# Fitting a nanobody to Arp2/3 complex subunit 5

A surface that mixes oily and polar groups poses a chemical problem: a binder must cover the hydrophobic side chains without burying their polar neighbours unpaired. The site on actin-related protein 2/3 complex subunit 5 from Dimargaritaceae was such a surface, with leucines and aromatic rings lying among histidine, glutamine, lysine and loop backbone. Every structure and outcome here came from computation, with no assay behind it.

Target sequence: MAHRQIDVDILNNDRYIDEFEALSTQTPEEVEAQVQNKASTVRSALTRGNVQEALHLALENPPFGNRFASAQHLNGQLVMDVLSSTKTSDILSTVQALSQDEVDVLTKYIYHGLAHPATYNCGILLAWHEKVTEVGGLGTLVRMLTDNKALNA

Starting nanobody (VHH): QVQLVESGGGLVQAGGSLRLSCAASGRTDSIIITGWFRQAPGKEREFVAAILSFDGSTYYADSVKGRFTISRDNAKNTVYLQMNSLKPEDTAVYYCAALSAESVSGFDPLPFAYWGQGTQVTVSS

Here is the predicted structure of the unmutated complex.
Amino acid sequence: MAHRQIDVDILNNDRYIDEFEALSTQTPEEVEAQVQNKASTVRSALTRGNVQEALHLALENPPFGNRFASAQHLNGQLVMDVLSSTKTSDILSTVQALSQDEVDVLTKYIYHGLAHPATYNCGILLAWHEKVTEVGGLGTLVRMLTDNKALNA
Amino acid sequence: QVQLVESGGGLVQAGGSLRLSCAASGRTDSIIITGWFRQAPGKEREFVAAILSFDGSTYYADSVKGRFTISRDNAKNTVYLQMNSLKPEDTAVYYCAALSAESVSGFDPLPFAYWGQGTQVTVSS
Repeated sequence: MAHRQIDVDILNNDRYIDEFEALSTQTPEEVEAQVQNKASTVRSALTRGNVQEALHLALENPPFGNRFASAQHLNGQLVMDVLSSTKTSDILSTVQALSQDEVDVLTKYIYHGLAHPATYNCGILLAWHEKVTEVGGLGTLVRMLTDNKALNA
Repeated sequence: QVQLVESGGGLVQAGGSLRLSCAASGRTDSIIITGWFRQAPGKEREFVAAILSFDGSTYYADSVKGRFTISRDNAKNTVYLQMNSLKPEDTAVYYCAALSAESVSGFDPLPFAYWGQGTQVTVSS
């Protein structure tokens, strides 16, 4: 692990470009089909009672991008199904099993849901937010507030 | 869109107090979290404090816990940072930032935050 100090501007720029380019080459129908395939694996894991596997799968390859509204809606529901299926006493250990990238993606879904209280259960989301900030620390909040290179101009 | 304007900075002696204000305008009802950051000369910008709009939860960097208090006045759309027991190492430009619902709507690949222009705080010995 030789590269723990990376120029933040370069890393953020490369990450932004890679995410945007990857999604821009697919059609909305292709991305939705990918999320539908993911949905079957997530629901299978939930049926088996494996919420940690279900959450890893739900957070994988999120369909970010304004043109993927149908896929986003479906993936948001998958994430919420996992969060709702998790016992309150298991939330901390479930978050602890996530990588930092997965915690960041989960945090985006939590804030998205808190911004749409007519659609999502905010009580559940706030319970998860508490544990996400405990595990990810202030770095998770900082990344959410500082990963806005395009709007700082 | 959201615009943020910081105020309240200045020169203060060690042990003194200042209150910073972050006045928000525009679509302020969509703000999810407001935070304060600071940057001293030659150093990286660092997190100071944040407040979550939904439940008022507050978060502080270890270096400021017990000395700084973040709060929100919803009627004025203003977030405050009360800084007590100031030390010379608190000298920095202080920035406020806000994350709004429109920044996370549609799951854009960039989670956007709005930033103010900063206010200077100088703590003399």

Numbering ran sequentially along each chain, without an antibody scheme. Initially, the binder's framework residues F37 and F47 covered a helical patch made of target L138, V142, L145 and T146. Among its binding loops, CDR1 met target Y111, L141 and L145, CDR2 reached target L114 and H129, and CDR3 spread across target Y16, F64, Q72, K108 and H112. Each step mutated the working design, meaning the best so far, and was compared with it.

## 1. L52S, P109I and L110I

Combining L52S in CDR2 with P109I and L110I in CDR3 was predicted to be severely damaging. Binder P109 had rested against target F20, and binder L110 against target Y16, while binder L52 only grazed the surface. The variant could not be placed reliably, so its contacts were unknown. Losing proline's backbone constraint may have mattered, but no mutation was tested alone. The starting design was retained.

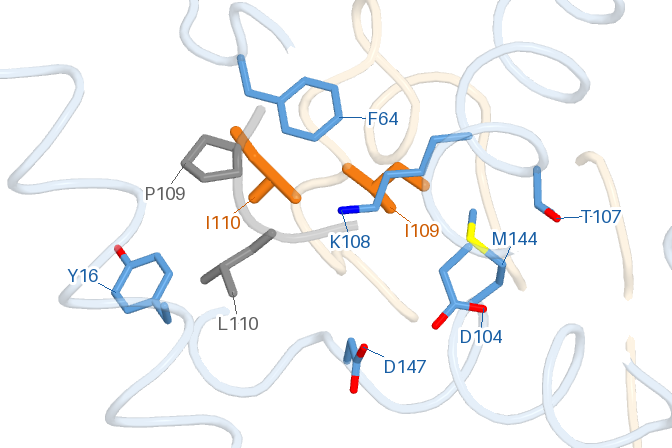
P109I and L110I, overlaid on the earlier pose near target Y16, F64 and K108, with old side chains gray, new ones orange and target residues blue. The close-ups each come from a single predicted structure, whose polar contacts are dashed; a bond that most other predictions lack is treated as absent in the text.

## 2. L52P, Y59K and F112H

Predicted affinity fell with L52P and Y59K in CDR2 and F112H in CDR3. Binder Y59 had hydrogen-bonded to target H129 and lain against target T133 and L141, whereas binder F112 had no consistent partner. No dependable pose emerged. Lysine may have suited that partly oily patch poorly, or proline may have distorted CDR2. All three mutations were dropped.

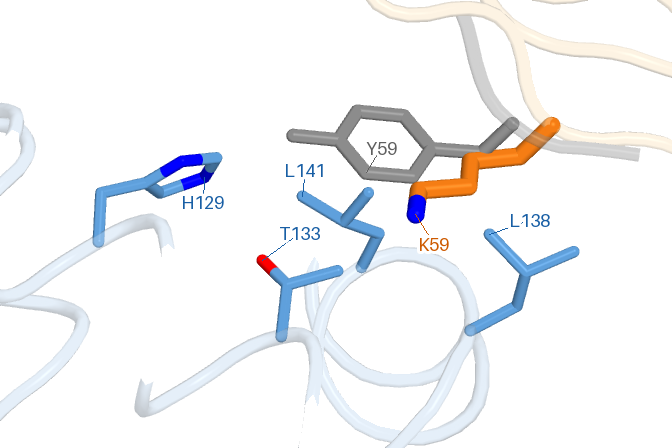
Y59K beside target H129, T133, L138 and L141.

## 3. F112L

On its own, F112L in CDR3 was predicted to be advantageous. Where phenylalanine had found no lasting contact, leucine settled against target loop residues D147 and N148. A smaller, more flexible hydrophobic side chain probably fitted this loop more easily than a ring. F112L entered the working design.

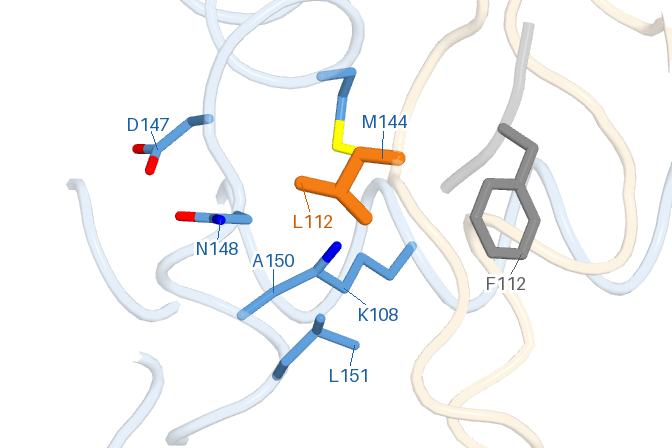
F112L near target D147, N148 and L151.

## 4. I33N and A113V

I33N in CDR1 and A113V in CDR3 brought a large predicted gain, and both were carried forward. Valine kept alanine's contact with target L145, added target N148 and formed backbone-to-backbone hydrogen bonds with target K149 and L151. Asparagine merely brushed target Y111 and L145, which isoleucine had covered.

The pose shifted, bringing binder F54 onto target Y111 and separating binder W115 from target T146. Valine favors extended backbone conformations, which may have encouraged the new pairing, although its contribution was not isolated.

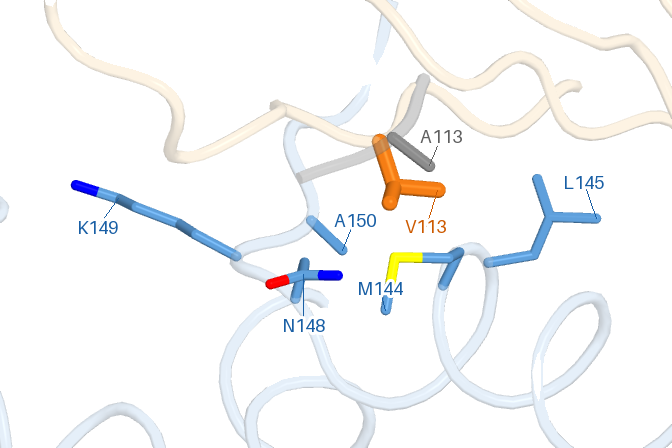
A113V beside target L145, N148 and K149.

## 5. L99K, P109L and L110F

The CDR3 mutations L99K, P109L and L110F were predicted to destabilize the complex greatly. Binder L99 had contacted target Y111 and M144. Binder P109 had nestled among target F64, K108, Y109 and H112, with binder L110 against target Y16, F64 and K108. The variant had no trustworthy placement and was discarded. A charge in oily surroundings, or crowding by the larger side chains, could have been responsible.

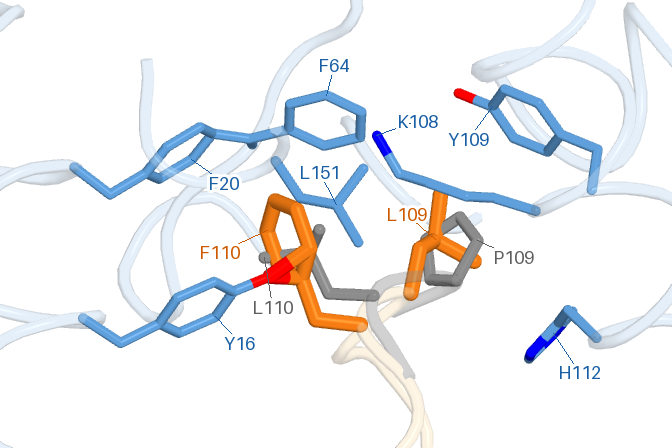
P109L and L110F among target Y16, F64, K108, Y109 and H112.

## 6. D108S

D108S in CDR3 produced a large predicted loss by itself. Aspartate had hydrogen-bonded to the backbone of target G65 and leaned on target G65 and Q72, while its own backbone bonded to the latter. With serine, the binding arrangement became uncertain. Serine was plausibly too small to fill that space or reach the same partner. Aspartate stayed.

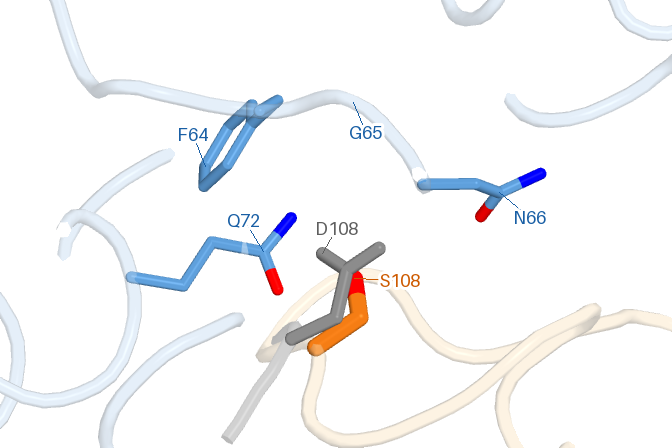
D108S beside target F64, G65, N66 and Q72.

## 7. V104S

V104S in CDR3 was predicted to be tolerated, with essentially no change. Valine had only skimmed target N66, and serine made no persistent contact, suggesting that this peripheral position had little hydrophobic burial to lose. The working design kept valine.

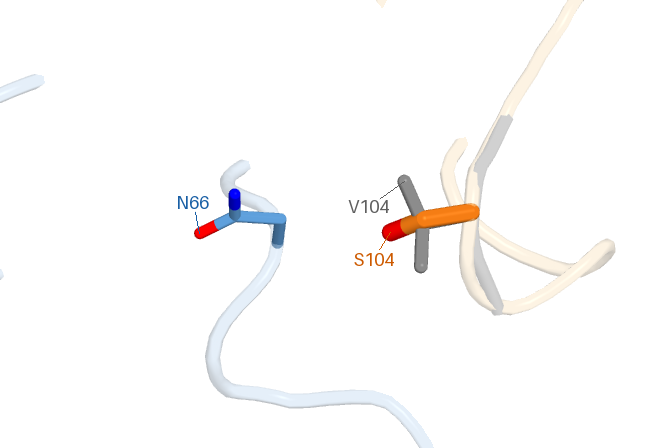
V104S near target N66.

## 8. F54P, L99M and F107S

Predicted affinity fell sharply with F54P in CDR2 plus L99M and F107S in CDR3. Proline retained target L114 and H129 but lost the phenyl ring's contacts with target Y111 and L126. Methionine kept leucine's partners. Serine exchanged packing against target Q72 and H73 for a hydrogen bond to that glutamine, and the backbone bond from binder G106 to target H112 disappeared. Removing aromatic surface was a likely cost, though neither ring could be singled out. The set was rejected.

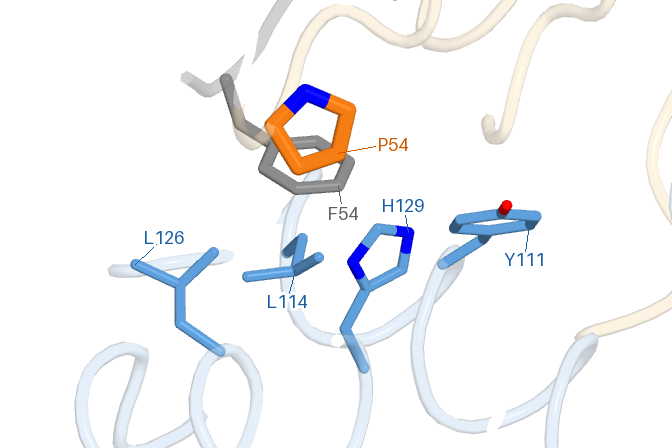
F54P among target Y111, L114, L126 and H129.

## 9. N33I, V104S and F107Y

N33I in CDR1, with V104S and F107Y in CDR3, was predicted to stabilize the complex. The restored isoleucine fitted against target Y111, L141 and L145, a hydrophobic patch that asparagine had scarcely engaged. Tyrosine kept the ring contacts with target Q72 and H73, serine remained marginal, and binder L99 lost touch with target Y111.

The reversion offered the clearest explanation, without proving it, and suggested that I33N had been a passenger in step 4. All three mutations joined the working design.

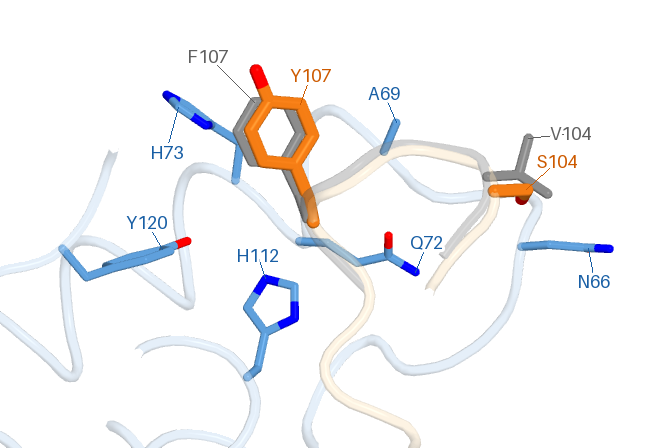
F107Y and V104S near target N66, Q72 and H73.

## 10. S104R and Y107M

S104R and Y107M, both in CDR3, left predicted affinity about level. Arginine formed a salt bridge with target D18 and lay against target N66. Methionine held target H73 but gave up target Q72, and binder V113 lost its packing with target N148. Gains and losses may have cancelled, or an exposed salt bridge may have been worth little in competition with water. Neither mutation was adopted.

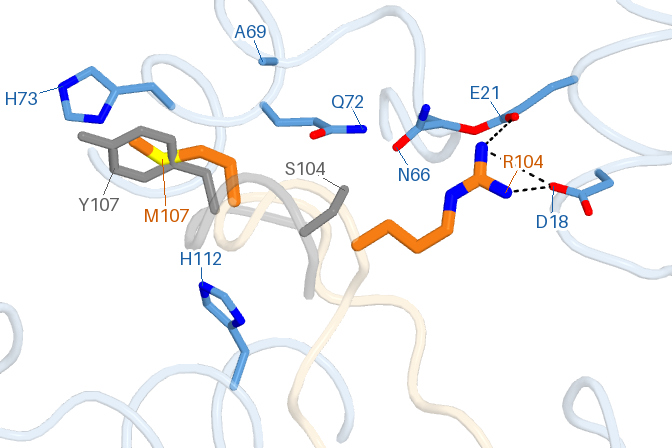
S104R and Y107M near target D18, N66, Q72 and H73.

## 11. I32V, G106I and Y107I

A large predicted loss followed I32V in CDR1 with G106I and Y107I in CDR3. Each position kept its partners, and binder I106 even added target H116. Nearby, however, binder S105 lost its hydrogen bond to target Q72, and binder D108 lost both bonding and packing with target G65. Adjacent beta-branched residues, one replacing a flexible glycine, may have bent the loop away from these interactions. The working design stood.

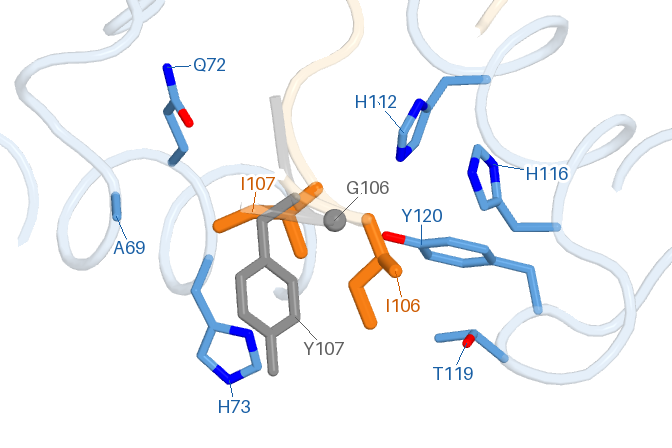
G106I and Y107I beside target Q72, H73, H112 and H116.

## 12. I33V, F54I and P109L

I33V in CDR1, F54I in CDR2 and P109L in CDR3 were predicted to be strongly damaging. The shorter valine no longer reached target L145. Isoleucine gained target C122 but surrendered target Y111 and H129, and leucine lost proline's contact with target K108. Hydrogen bonds from binder S105, G106 and D108 to target Q72, H112 and G65, respectively, also vanished. Oily replacements apparently needed a matching shape too, and none was kept.

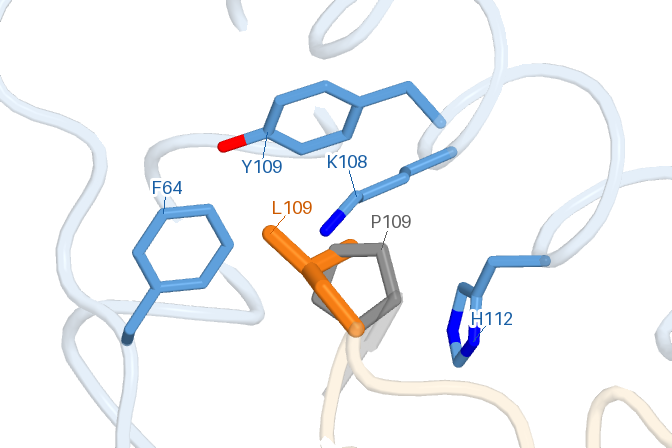
P109L among target F64, K108, Y109 and H112.

## 13. S30H, L99K and V113Y

With S30H in CDR1 and L99K and V113Y in CDR3, predicted affinity fell steeply. Histidine made only glancing contact where serine had been free, and lysine found a hydrogen bond to the backbone of target M144. Tyrosine, however, lost valine's close packing and its backbone pairing with target K149 and L151. The pose shifted, and binder P111 and L112 parted from target N148 and K149. The ring was perhaps too bulky for this closely paired stretch. The variant was set aside.

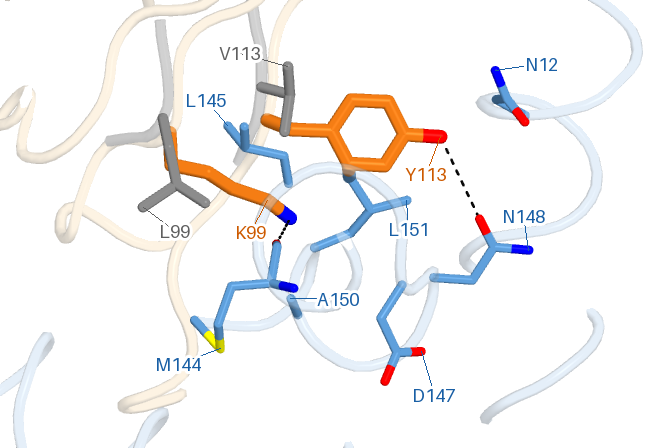
V113Y and L99K near target M144, L145, N148 and L151.

## 14. L99V, A101V and Y107R

L99V, A101V and Y107R in CDR3 were predicted to destabilize the complex severely. Binder V99 added target L145, and binder V101 pressed against target Y111, H112 and A115, which alanine had only brushed. Arginine abandoned target Q72 and H73, bonding instead through its backbone to target H112. The pose moved, and binder S105 lost its bond to target Q72. The added packing may have come at the price of displacing the loop. Nothing was carried forward.

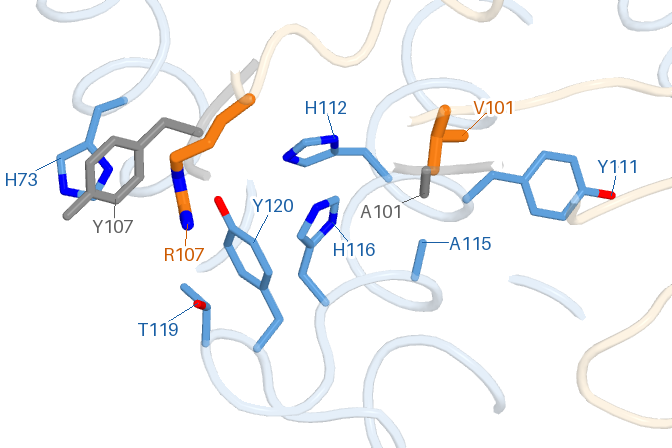
Y107R and A101V near target H73, Y111, H112 and A115.

## 15. D108L

D108L in CDR3 gave a predicted loss. Leucine lay against target F64 and G65 and preserved the backbone bond to target Q72, but could not supply aspartate's side-chain bond to target G65. Binder S105 and G106 lost their hydrogen bonds too, and new contacts near the binder's N-terminus did not compensate. Together with step 6, this suggested that aspartate's reach and polarity helped organize the loop. It was retained.

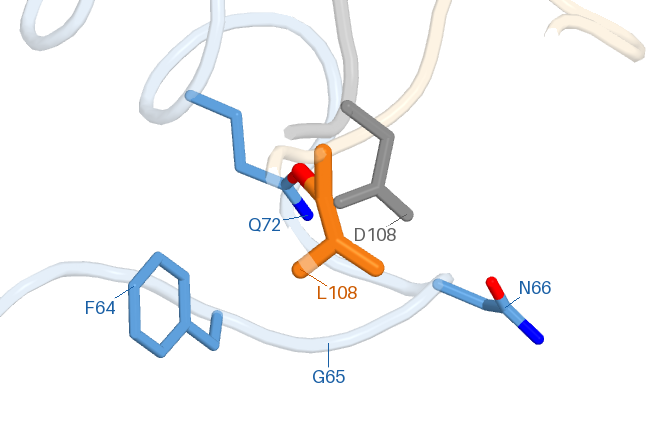
D108L beside target F64, G65, N66 and Q72.

## 16. Y114W

Y114W, at the end of CDR3, was predicted to be neutral. Tyrosine had rested on target L151, whereas tryptophan had no regular partner, and binder V113 slipped from target N148. Those contacts apparently contributed little. The working design kept tyrosine.

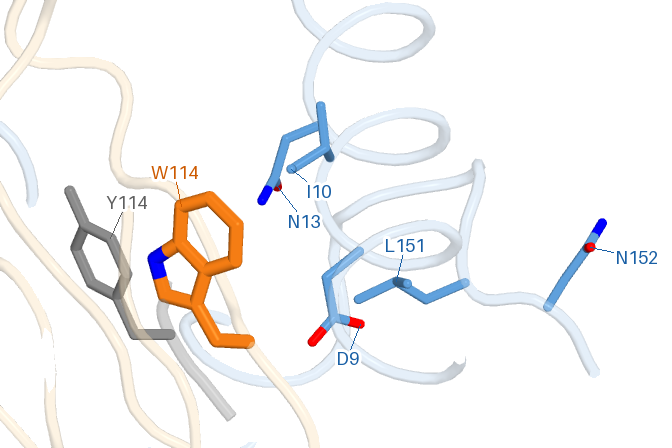
Y114W near target I10, N13 and L151.

## 17. I32E, L52Y and Y107Q

I32E in CDR1, L52Y in CDR2 and Y107Q in CDR3 together caused a large predicted loss. Binder I32 had covered target Y111, binder L52 had lightly touched target H129 and L141, and binder Y107 had lain across target Q72 and H73. Without a reliable model of the new complex, the effects of added charge, added bulk and a missing ring could not be separated. The mutations were discarded.

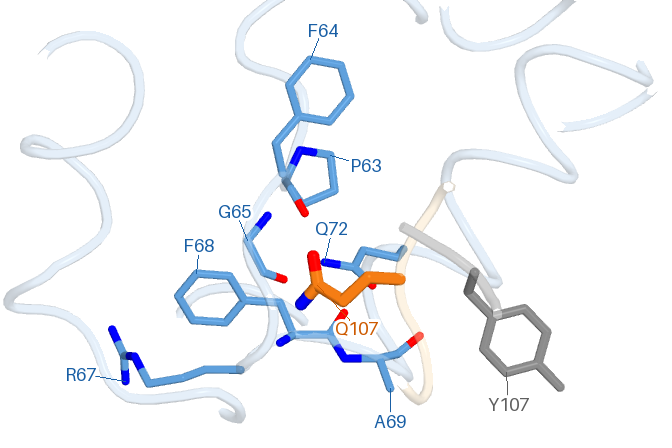
Y107Q, overlaid on the earlier pose near target F64, G65, A69 and Q72.

## The resulting design

The best design overall came from step 9 and differed from the start by V104S, F107Y, F112L and A113V, all in CDR3. Its interface was modelled with confidence, and its predicted gain over the start was large.

Final sequence: QVQLVESGGGLVQAGGSLRLSCAASGRTDSIIITGWFRQAPGKEREFVAAILSFDGSTYYADSVKGRFTISRDNAKNTVYLQMNSLKPEDTAVYYCAALSAESSSGYDPLPLVYWGQGTQVTVSS

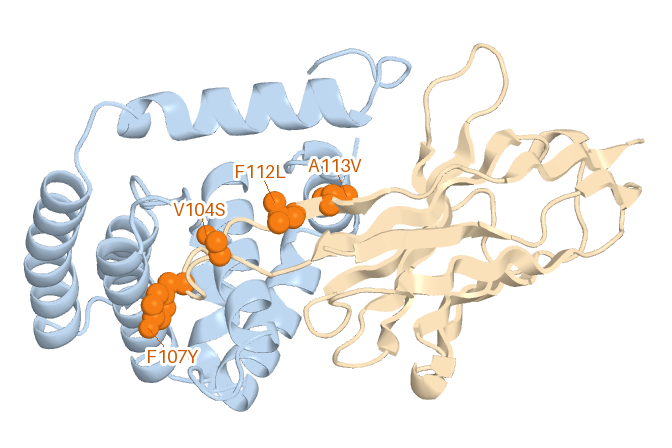
The whole final complex, with the target pale blue, the binder pale orange and side chains that differ from the start as orange spheres.

## What the predictions favored

The predictions favored a broad hydrophobic face against the target's helices. Binder I32, I33 and L99 supplied aliphatic side chains around target Y111, L141, M144 and L145, while the ring of binder F54 spanned target Y111, L114, L126 and H129. Binder F37, F47 and Y59 extended this aromatic cover, although the first two were never varied.

In CDR3, the favored binder had a flexible G106, an aromatic Y107, a hydrogen-bonding D108, a rigid P109 and an aliphatic L110. Farther along, it had leucine at 112 and a compact valine at 113, whose backbone paired with target K149 and L151. Single mutations supported binder D108 and L112 most directly, while the other preferences were inferred from contacts and grouped changes. Binder positions 104 and 114 tolerated substitution, as did 107 when methionine accompanied S104R.

The predictions argued most clearly against replacing binder D108. They also disfavored combinations that removed the binder's F54 ring or P109, put charge at its hydrophobic positions 32 or 99, or added bulk at 106 or 113. Extra contacts offered no predicted benefit when the hydrogen bonds holding CDR3 to the target were lost along the way.